Biochemist: This site mixes an acidic strand with aromatic side chains and a nearby arginine, so a binder has to cover greasy surface while satisfying charges and backbone polar groups. The target is a bacterial DUF2442 domain-containing protein, and the binder is a nanobody, numbered sequentially rather than by an antibody scheme.

The target sequence is: MVEVNKAKYLGDYVINLSFNNGRSGNVNLEESLFNDKRAAFAVLRDKSEFSKFKVEHSTLVWGDEFELAAEYLFFLAFKDDPELQDQFKAWGYVA

The starting nanobody is: QVQLQESGGGLVQAGGSLKLSCTASGLTVSTSNMGWFRQIARKKREFVASIRGVSGYTNYLDSVKGRFIISRDDAKNTLYLQMNSLKPEDTAVYYCAASKPGPLSRRAEDWEYWGQGTQVTVSS

A model of the two together, with the target as the first chain:
């Protein structure tokens, strides 16, 4: 099970994440925030609100009501890694 | 296409128990964000419980915490809500909901897929 251990804000919509499997990488959430119509994402387009994330429940959490799945964050960080594509298919993030 | 079908609603006396089921097709329950909402007459749909994607982390509305248990059966691709110690205030239409892997929200408008609802009536 993939879990987020640490997160460091790098500015804009970019966060450096360390995962429990030993991998670390940057996730850029700009596309997610601006292409997803869900109301929770609209609030996070404000960078001052975006920067208020915390690591809770082994993932990124904003306030009491919004969190991202650790698997989704892992997918965004490593989506181009050819060795992980079968896993991403199994998780439903790629066809 | 995604389909969610609730069952298990009915009439029950206060203090009783009821178990709701939601069978899914077109998505995988064990990797999706799954949840239960309820609609008390003339009010907005209210978040009741959720279970997050692969991790299985659960969240509950404070007023049902300790009384309701969300769970899932991967082999049957089915979501459950065990409702114990029911109160008349729990009377509502209960909806199964799902969203694609990723963000999890308690706001009903952020959930992508919905069942038709099942009536739960708790008599005093």
């Amino acid at each position: 099970m993939v879990e987020v251990n640490k997160a460091k804000y790098l500015g804009d919509y970019v966060i450096n994440l360390s995962f429990n499997n030993g991998r670390s990488g940057n996730v850029n959430l700009e596309e997610s925030l601006f292409n997803d119509k869900r109301a929770a994402f609209a609030v996070l387009r404000d960078k001052s609100e975006f920067s208020k994330f915390k690591v809770e429940h082994s993932t990124l959490v904003w306030g009491d009501e919004f969190e991202l799945a650790a698997e989704y964050l892992f997918f965004l960080a490593f989506k181009d890694d050819p060795e992980l594509q079968d896993q991403f298919k199994a998780w439903g993030y790629v066809a | 296409q995604v389909q969610l079908q609730e069952s298990g609603g009915g009439l029950v006396q206060a203090g009783g128990s009821l178990k709701l089921s939601c069978t899914a097709s077109g998505l995988t329950v064990s990797t999706s964000n799954m949840g239960w909402f309820r609609q008390i007459a003339r009010k907005k749909r209210e978040f009741v419980a959720s279970i997050r994607g692969v991790s299985g982390y659960t969240n509950y509305l404070d007023s049902v915490k300790g009384r309701f248990i969300i769970s899932r059966d991967d082999a049957k691709n089915t979501l459950y809500l065990q409702m114990n110690s029911l109160k008349p205030e729990d009377t509502a239409v209960y909806y199964c909901a799902a969203s694609k892997p990723g963000p999890l929200s308690r706001r009903a408008e952020d959930w992508e897929y919905w069942g038709q609802g099942t009536q739960v009536t708790v008599s005093s």

Structural biologist: Every structure here is predicted, and every binding outcome is inferred from those models rather than measured. Each design is compared with the parent sequence, meaning the best so far.

Biochemist: Take L104F with R106I, in CDR3. L104 lies against target E67, their backbones hydrogen-bonded, while R106 grazes target D64 and E65. What happens?

Structural biologist: The pair is predicted to be neutral, so the parent sequence stays. F104 keeps the leucine's contacts, and I106 rests on target E65 with a backbone hydrogen bond. That added contact brings no evident gain.

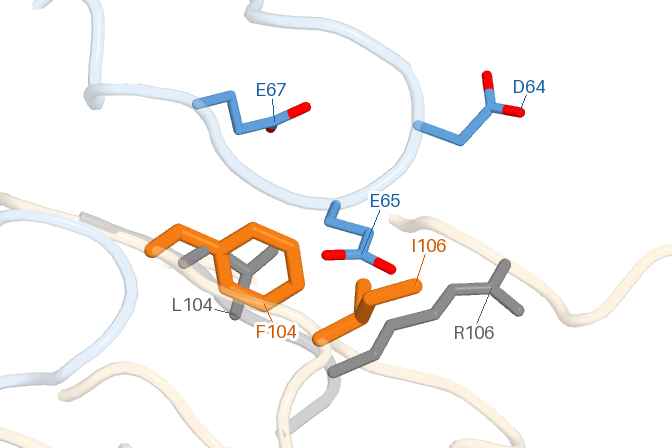
L104F and R106I are shown by target D64, E65 and E67, with old side chains gray, new ones orange and target residues blue. Here and below, any dashes link polar atoms that lie close in one sampled model; only those that persist from model to model count as bonds in the text.

Biochemist: What about E109R? The glutamate only brushes target A39.

Structural biologist: The charge reversal is predicted to be tolerated, without improvement, and is not kept. The model cannot place this design reliably, so contacts offer no explanation.

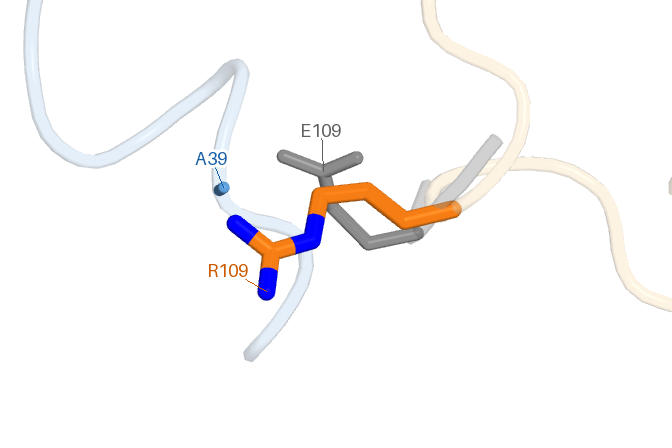
E109R is shown beside target A39.

Biochemist: And R52V with G102I? R52, in CDR2, touches target T59 and A69 and forms a salt bridge with E67. G102 skims target A69, Y72 and Y93.

Structural biologist: Computed binding goes down, and the pose is uncertain. Losing the salt bridge or crowding the glycine's space could each be responsible.

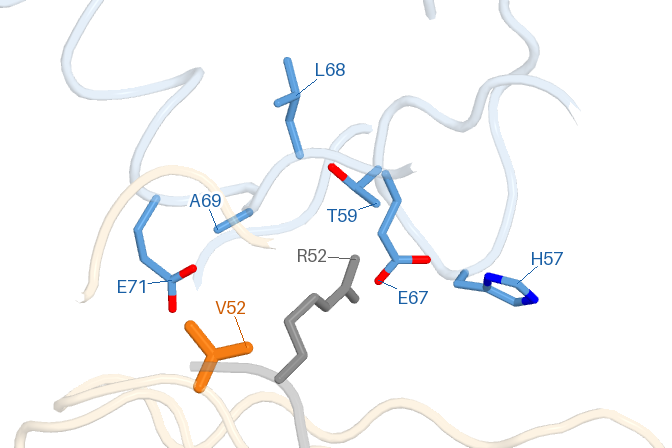
R52V is shown with target T59, E67, A69 and their neighbors.

Biochemist: Suppose we combine G102N and L104W, replacing that lightly touching glycine and the leucine on target E67.

Structural biologist: This is expected to be a much stronger binder, and it becomes the parent sequence. N102 packs against target Y72 and hydrogen-bonds to Y93, the backbone of A69 and, through its own backbone, R38. W104 keeps the backbone bond and spreads across target E65, F66 and E67. A compact polar group and a broad ring plausibly suit these adjoining surfaces, though neither substitution can be credited alone.

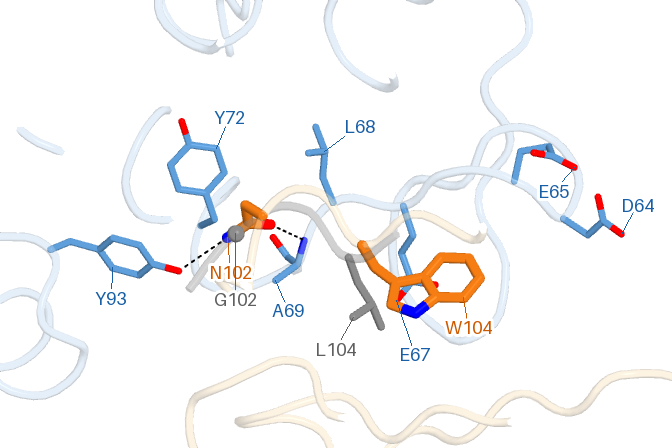
G102N and L104W are shown with target residues including E65, E67, A69, Y72 and Y93.

Biochemist: What does R107L do? The arginine forms a salt bridge with target E65 and leans on F66.

Structural biologist: It is expected to hurt. Leucine makes only glancing contact with target A39 and E65, suggesting that the arginine's charge and reach matter beside the acidic strand.

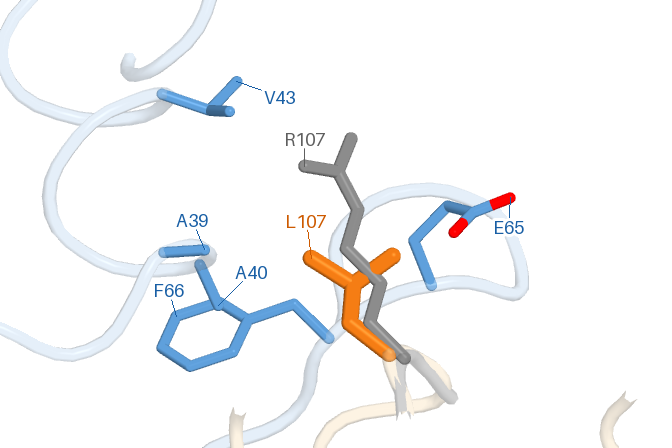
R107L is shown with target A39, A40, V43, E65 and F66.

Biochemist: How about S99V with N102Y? S99 has no consistent target contact, while N102 engages target R38, A69, Y72 and Y93.

Structural biologist: The pair is predicted to be strongly deleterious, with no dependable pose. Tyrosine may be too large for the asparagine's hydrogen-bonding niche, but the valine could also be responsible.

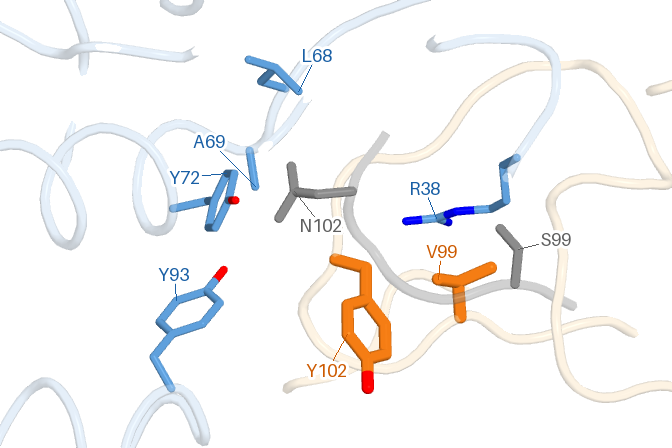
N102Y and S99V are shown with target R38, L68, A69, Y72 and Y93.

Biochemist: And S99Y alone, at that serine with no regular partner?

Structural biologist: Computed binding falls sharply. No reliable pose emerges, so contacts don't explain it. Perhaps the small serine supports the shape of CDR3.

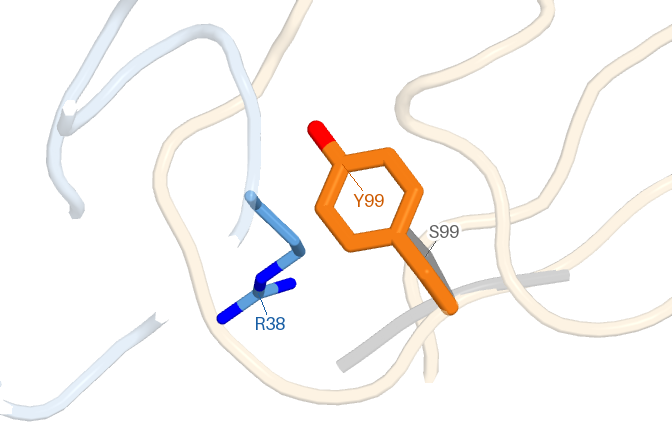
S99Y is shown near target R38, with the variant laid onto the parent's pose.

Biochemist: What about D110V? The aspartate touches target R38 and A39 and hydrogen-bonds to the backbone of A39 and A40.

Structural biologist: That is predicted to be severely damaging. The binder shifts, and V110 makes just a backbone hydrogen bond to target R38. A carboxylate can accept hydrogen bonds from backbone amides at the start of a helix, and valine's side chain cannot, so an anchor is probably lost.

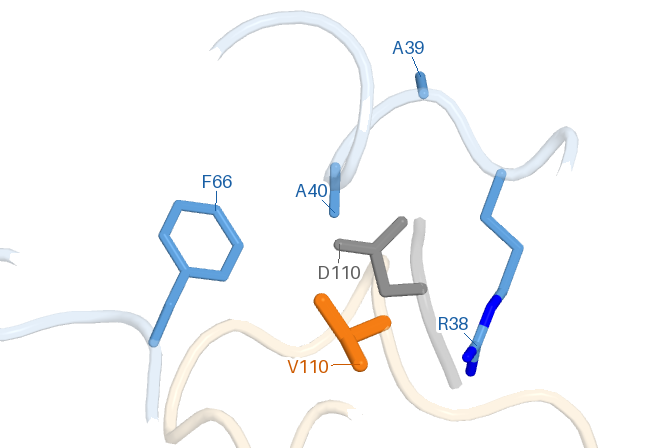
D110V is shown with target R38, A39, A40 and F66.

Biochemist: In CDR2, S55 scarcely reaches target M1, and Y57 rests on target H57. How do S55V and Y57T fare?

Structural biologist: They are expected to give a much weaker binder. V55 gains contact with target E71 and W91, but T57 only grazes E71, and CDR3 loses some packing. Removing the aromatic ring may outweigh the gains, although the two effects aren't separated.

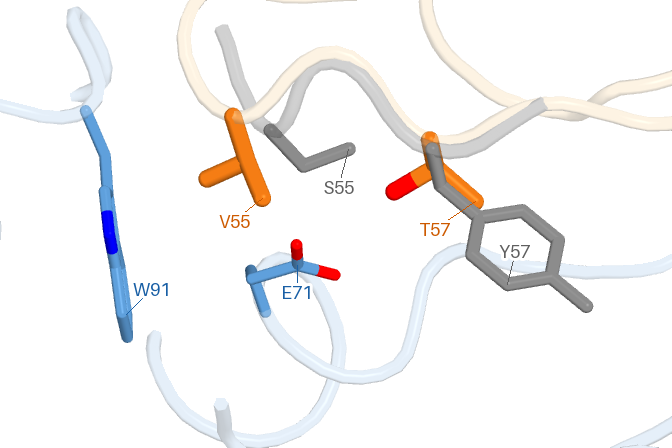
S55V and Y57T are shown by target E71 and W91, with the old binder laid onto the new pose.

Biochemist: Consider N102G with D110N. N102 bonds to target R38, A69 and Y93, and D110 to the target backbone at A39 and A40.

Structural biologist: Computed binding goes down steeply, and the binder's placement is unresolved. Removing one polar side chain and neutralizing the other may weaken both sets of hydrogen bonds.

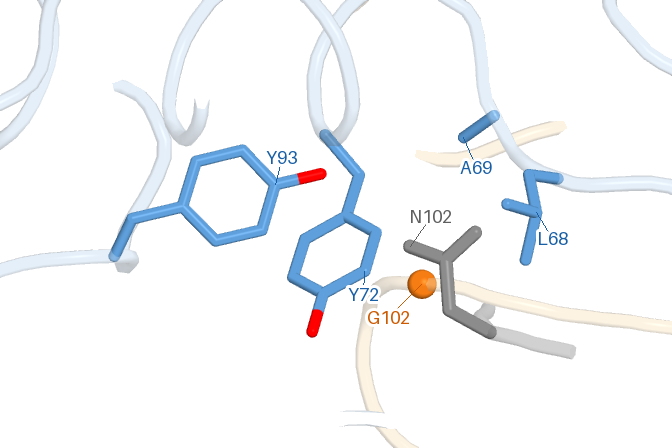
N102G is shown with target L68, A69, Y72 and Y93.

Biochemist: What of V54I with R107A? V54 touches target E71, while R107 pairs with target E65 and contacts F66.

Structural biologist: The combination is predicted to be deleterious. I54 merely brushes target M1 and E71, and A107 has no lasting contact. Losing the salt bridge would fit the R107L result, though V54I may contribute.

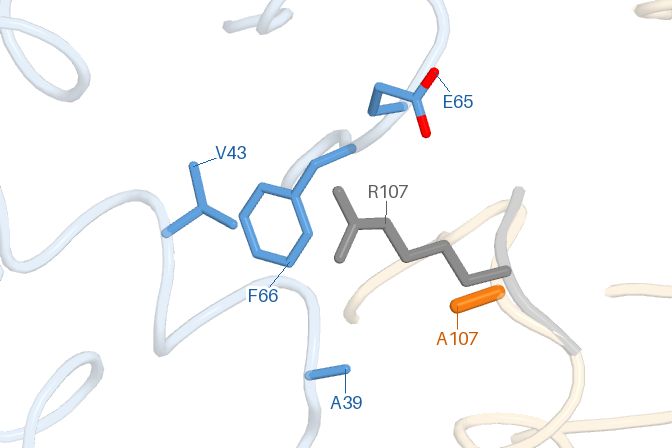
R107A is shown with target A39, V43, E65 and F66.

Biochemist: And Y57G with N102G? The tyrosine sits on target H57, and the asparagine among target R38, A69, Y72 and Y93.

Structural biologist: This is expected to hurt badly, and the model settles on no trustworthy pose. The glycines remove side chains from two loops and may also make both more flexible.

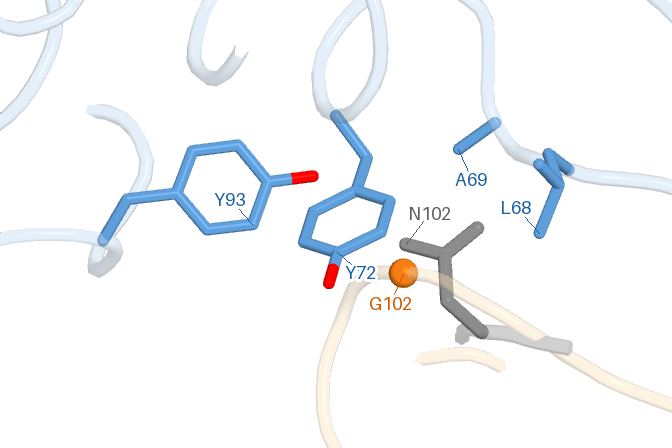
N102G is shown beside target L68, A69, Y72 and Y93.

Biochemist: How about S55Y with P103I? S55 grazes target M1, and P103 lies against target R38, A40 and F41.

Structural biologist: The pair is predicted to be beneficial, and both enter the parent sequence. Y55 covers target M1, V2 and W91, hydrogen-bonding to W91, while I103 meets target F41 and L68. Binder R52 switches its salt bridge from target E67 to E71, and binder Y57 moves from target H57 to M1. Better hydrophobic packing is a plausible cause, from either substitution or both.

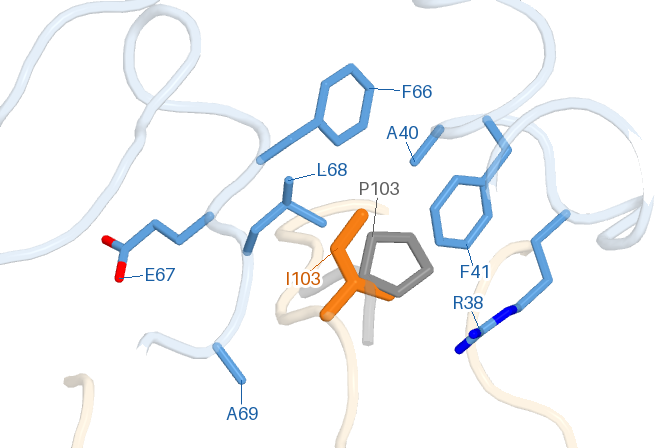
P103I is shown with target residues including R38, A40, F41, F66 and L68.

Biochemist: What happens with S99N and S105G? S99 now just reaches target R38, and S105 rests on target F66.

Structural biologist: They are predicted to be highly damaging. N99 gains a hydrogen bond to target R38, but G105 only skims target E65 and F66, and binder Y55 and Y57 lose hydrogen bonds. Either substitution might reshape CDR3 enough to disturb how CDR2 sits.

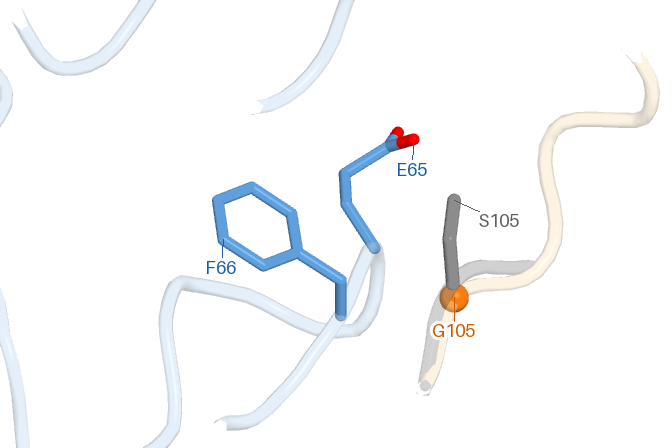
S105G is shown with target E65 and F66.

Biochemist: And K100Y? The lysine forms a salt bridge with target D36 and also lies near the positive charge of target R38.

Structural biologist: Computed binding goes up, and Y100 joins the parent sequence. It packs against target Y93, as binder P101 now does again. Aromatic packing and relief of charge repulsion apparently outweigh the lost salt bridge.

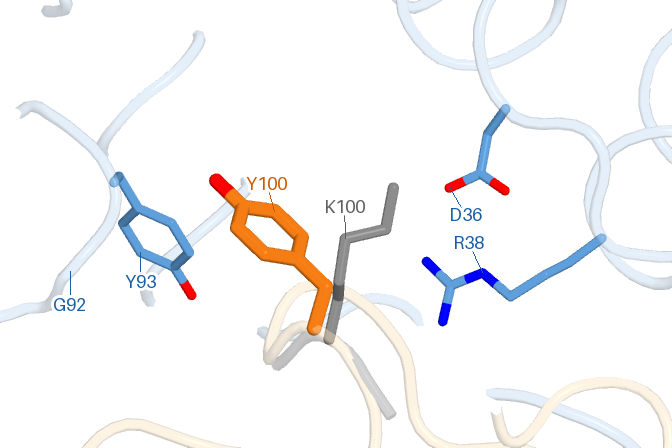
K100Y is shown with target D36, R38, G92 and Y93.

Biochemist: Take Y57I with R106Y. Y57 touches target M1 and E71 and bonds to the backbone of V2. R106 lies on target E65 and hydrogen-bonds to the backbones of D64 and E65.

Structural biologist: This design is expected to be a far weaker binder. I57 hardly reaches target M1, and Y106 only brushes target D64 and E65. Lost packing and hydrogen bonds at either position could account for it.

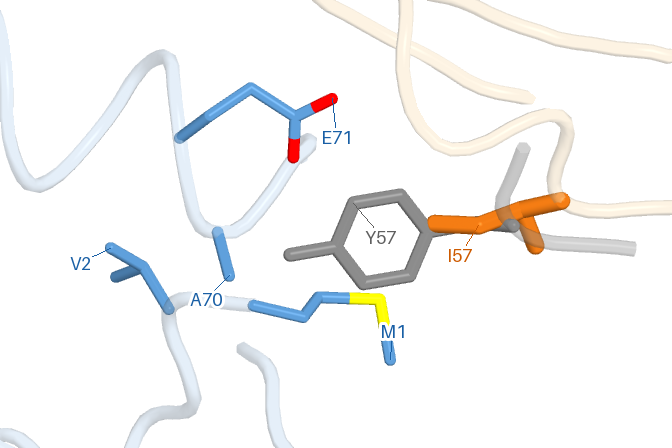
Y57I is shown with target M1, V2, A70 and E71.

Biochemist: What about Y100G with D110K? Y100 contacts target Y93, and D110 holds the target backbone at A39 and A40.

Structural biologist: Computed binding drops greatly, leaving no credible pose. Glycine removes the ring, while lysine would put positive charge near backbone amides and target R38, which probably suit an acid better.

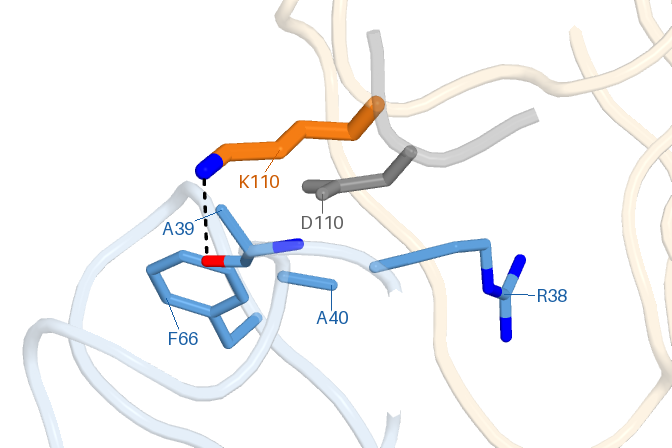
D110K is shown with target R38, A39, A40 and F66.

Biochemist: And I103P with W104I? I103 touches target F41 and F66, while W104 spans target E65, F66 and E67.

Structural biologist: The pair is predicted to be strongly deleterious. P103 still meets target F41 and F66. I104 keeps the backbone bond to target E67 and touches A69, but gives up E65 and F66. The missing indole surface may matter, although the proline's return could share the cost.

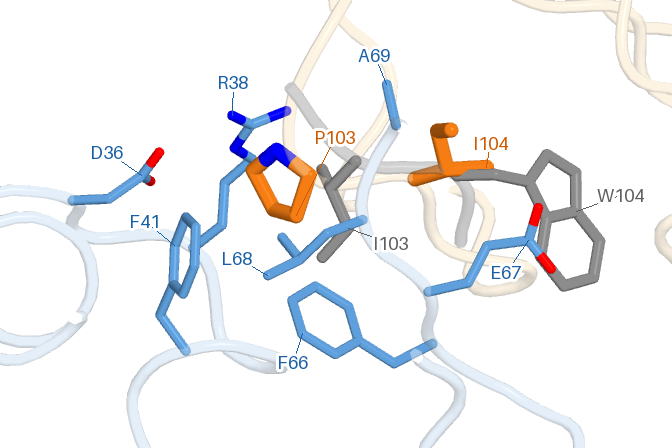
I103P and W104I are shown with target residues including F41, F66, E67 and A69.

Biochemist: Which design comes out best overall?

Structural biologist: The one carrying S55Y, K100Y, G102N, P103I and L104W. It is expected to be a much stronger binder than the starting nanobody, and its interface is modelled with confidence.

Its sequence is: QVQLQESGGGLVQAGGSLKLSCTASGLTVSTSNMGWFRQIARKKREFVASIRGVYGYTNYLDSVKGRFIISRDDAKNTLYLQMNSLKPEDTAVYYCAASYPNIWSRRAEDWEYWGQGTQVTVSS

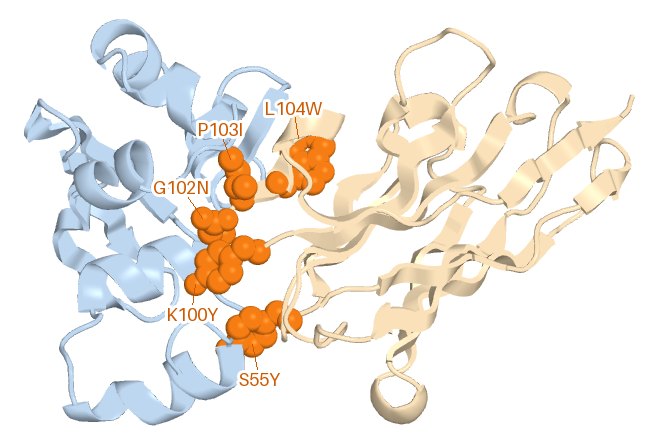
The whole final complex is shown with the target pale blue, the binder pale orange and side chains that differ from the start as orange spheres.

Biochemist: So what does this target want from a binder?

Structural biologist: The predictions favor a CDR3 that combines polar anchors with hydrophobic packing. Binder D110 caps the target backbone at A39 and A40, R107 offers positive charge to target E65, and compact, polar N102 fits among target R38, A69 and Y72. The backbones of binder W104 and R106 pair with the target's acidic strand. Around these bonds, the models prefer an aromatic Y100 on target Y93, a hydrophobic I103 on target F41 and F66, and a broad W104 across the strand.

In CDR2, they favor tyrosines at 55 and 57 around target M1, with V54 and Y55 on target W91 and positive R52 beside target E71. The evidence is cleanest at binder positions 99, 100, 107 and 110, where single substitutions change the outcome; the other preferences rest on paired changes.

The predictions argue against removing the charge at binder 107 or 110, putting bulk at 102, or trading the rings at 57 and 104 for smaller side chains. They also favor keeping binder S99: it hardly meets the target, yet every design that replaces it has much lower computed binding.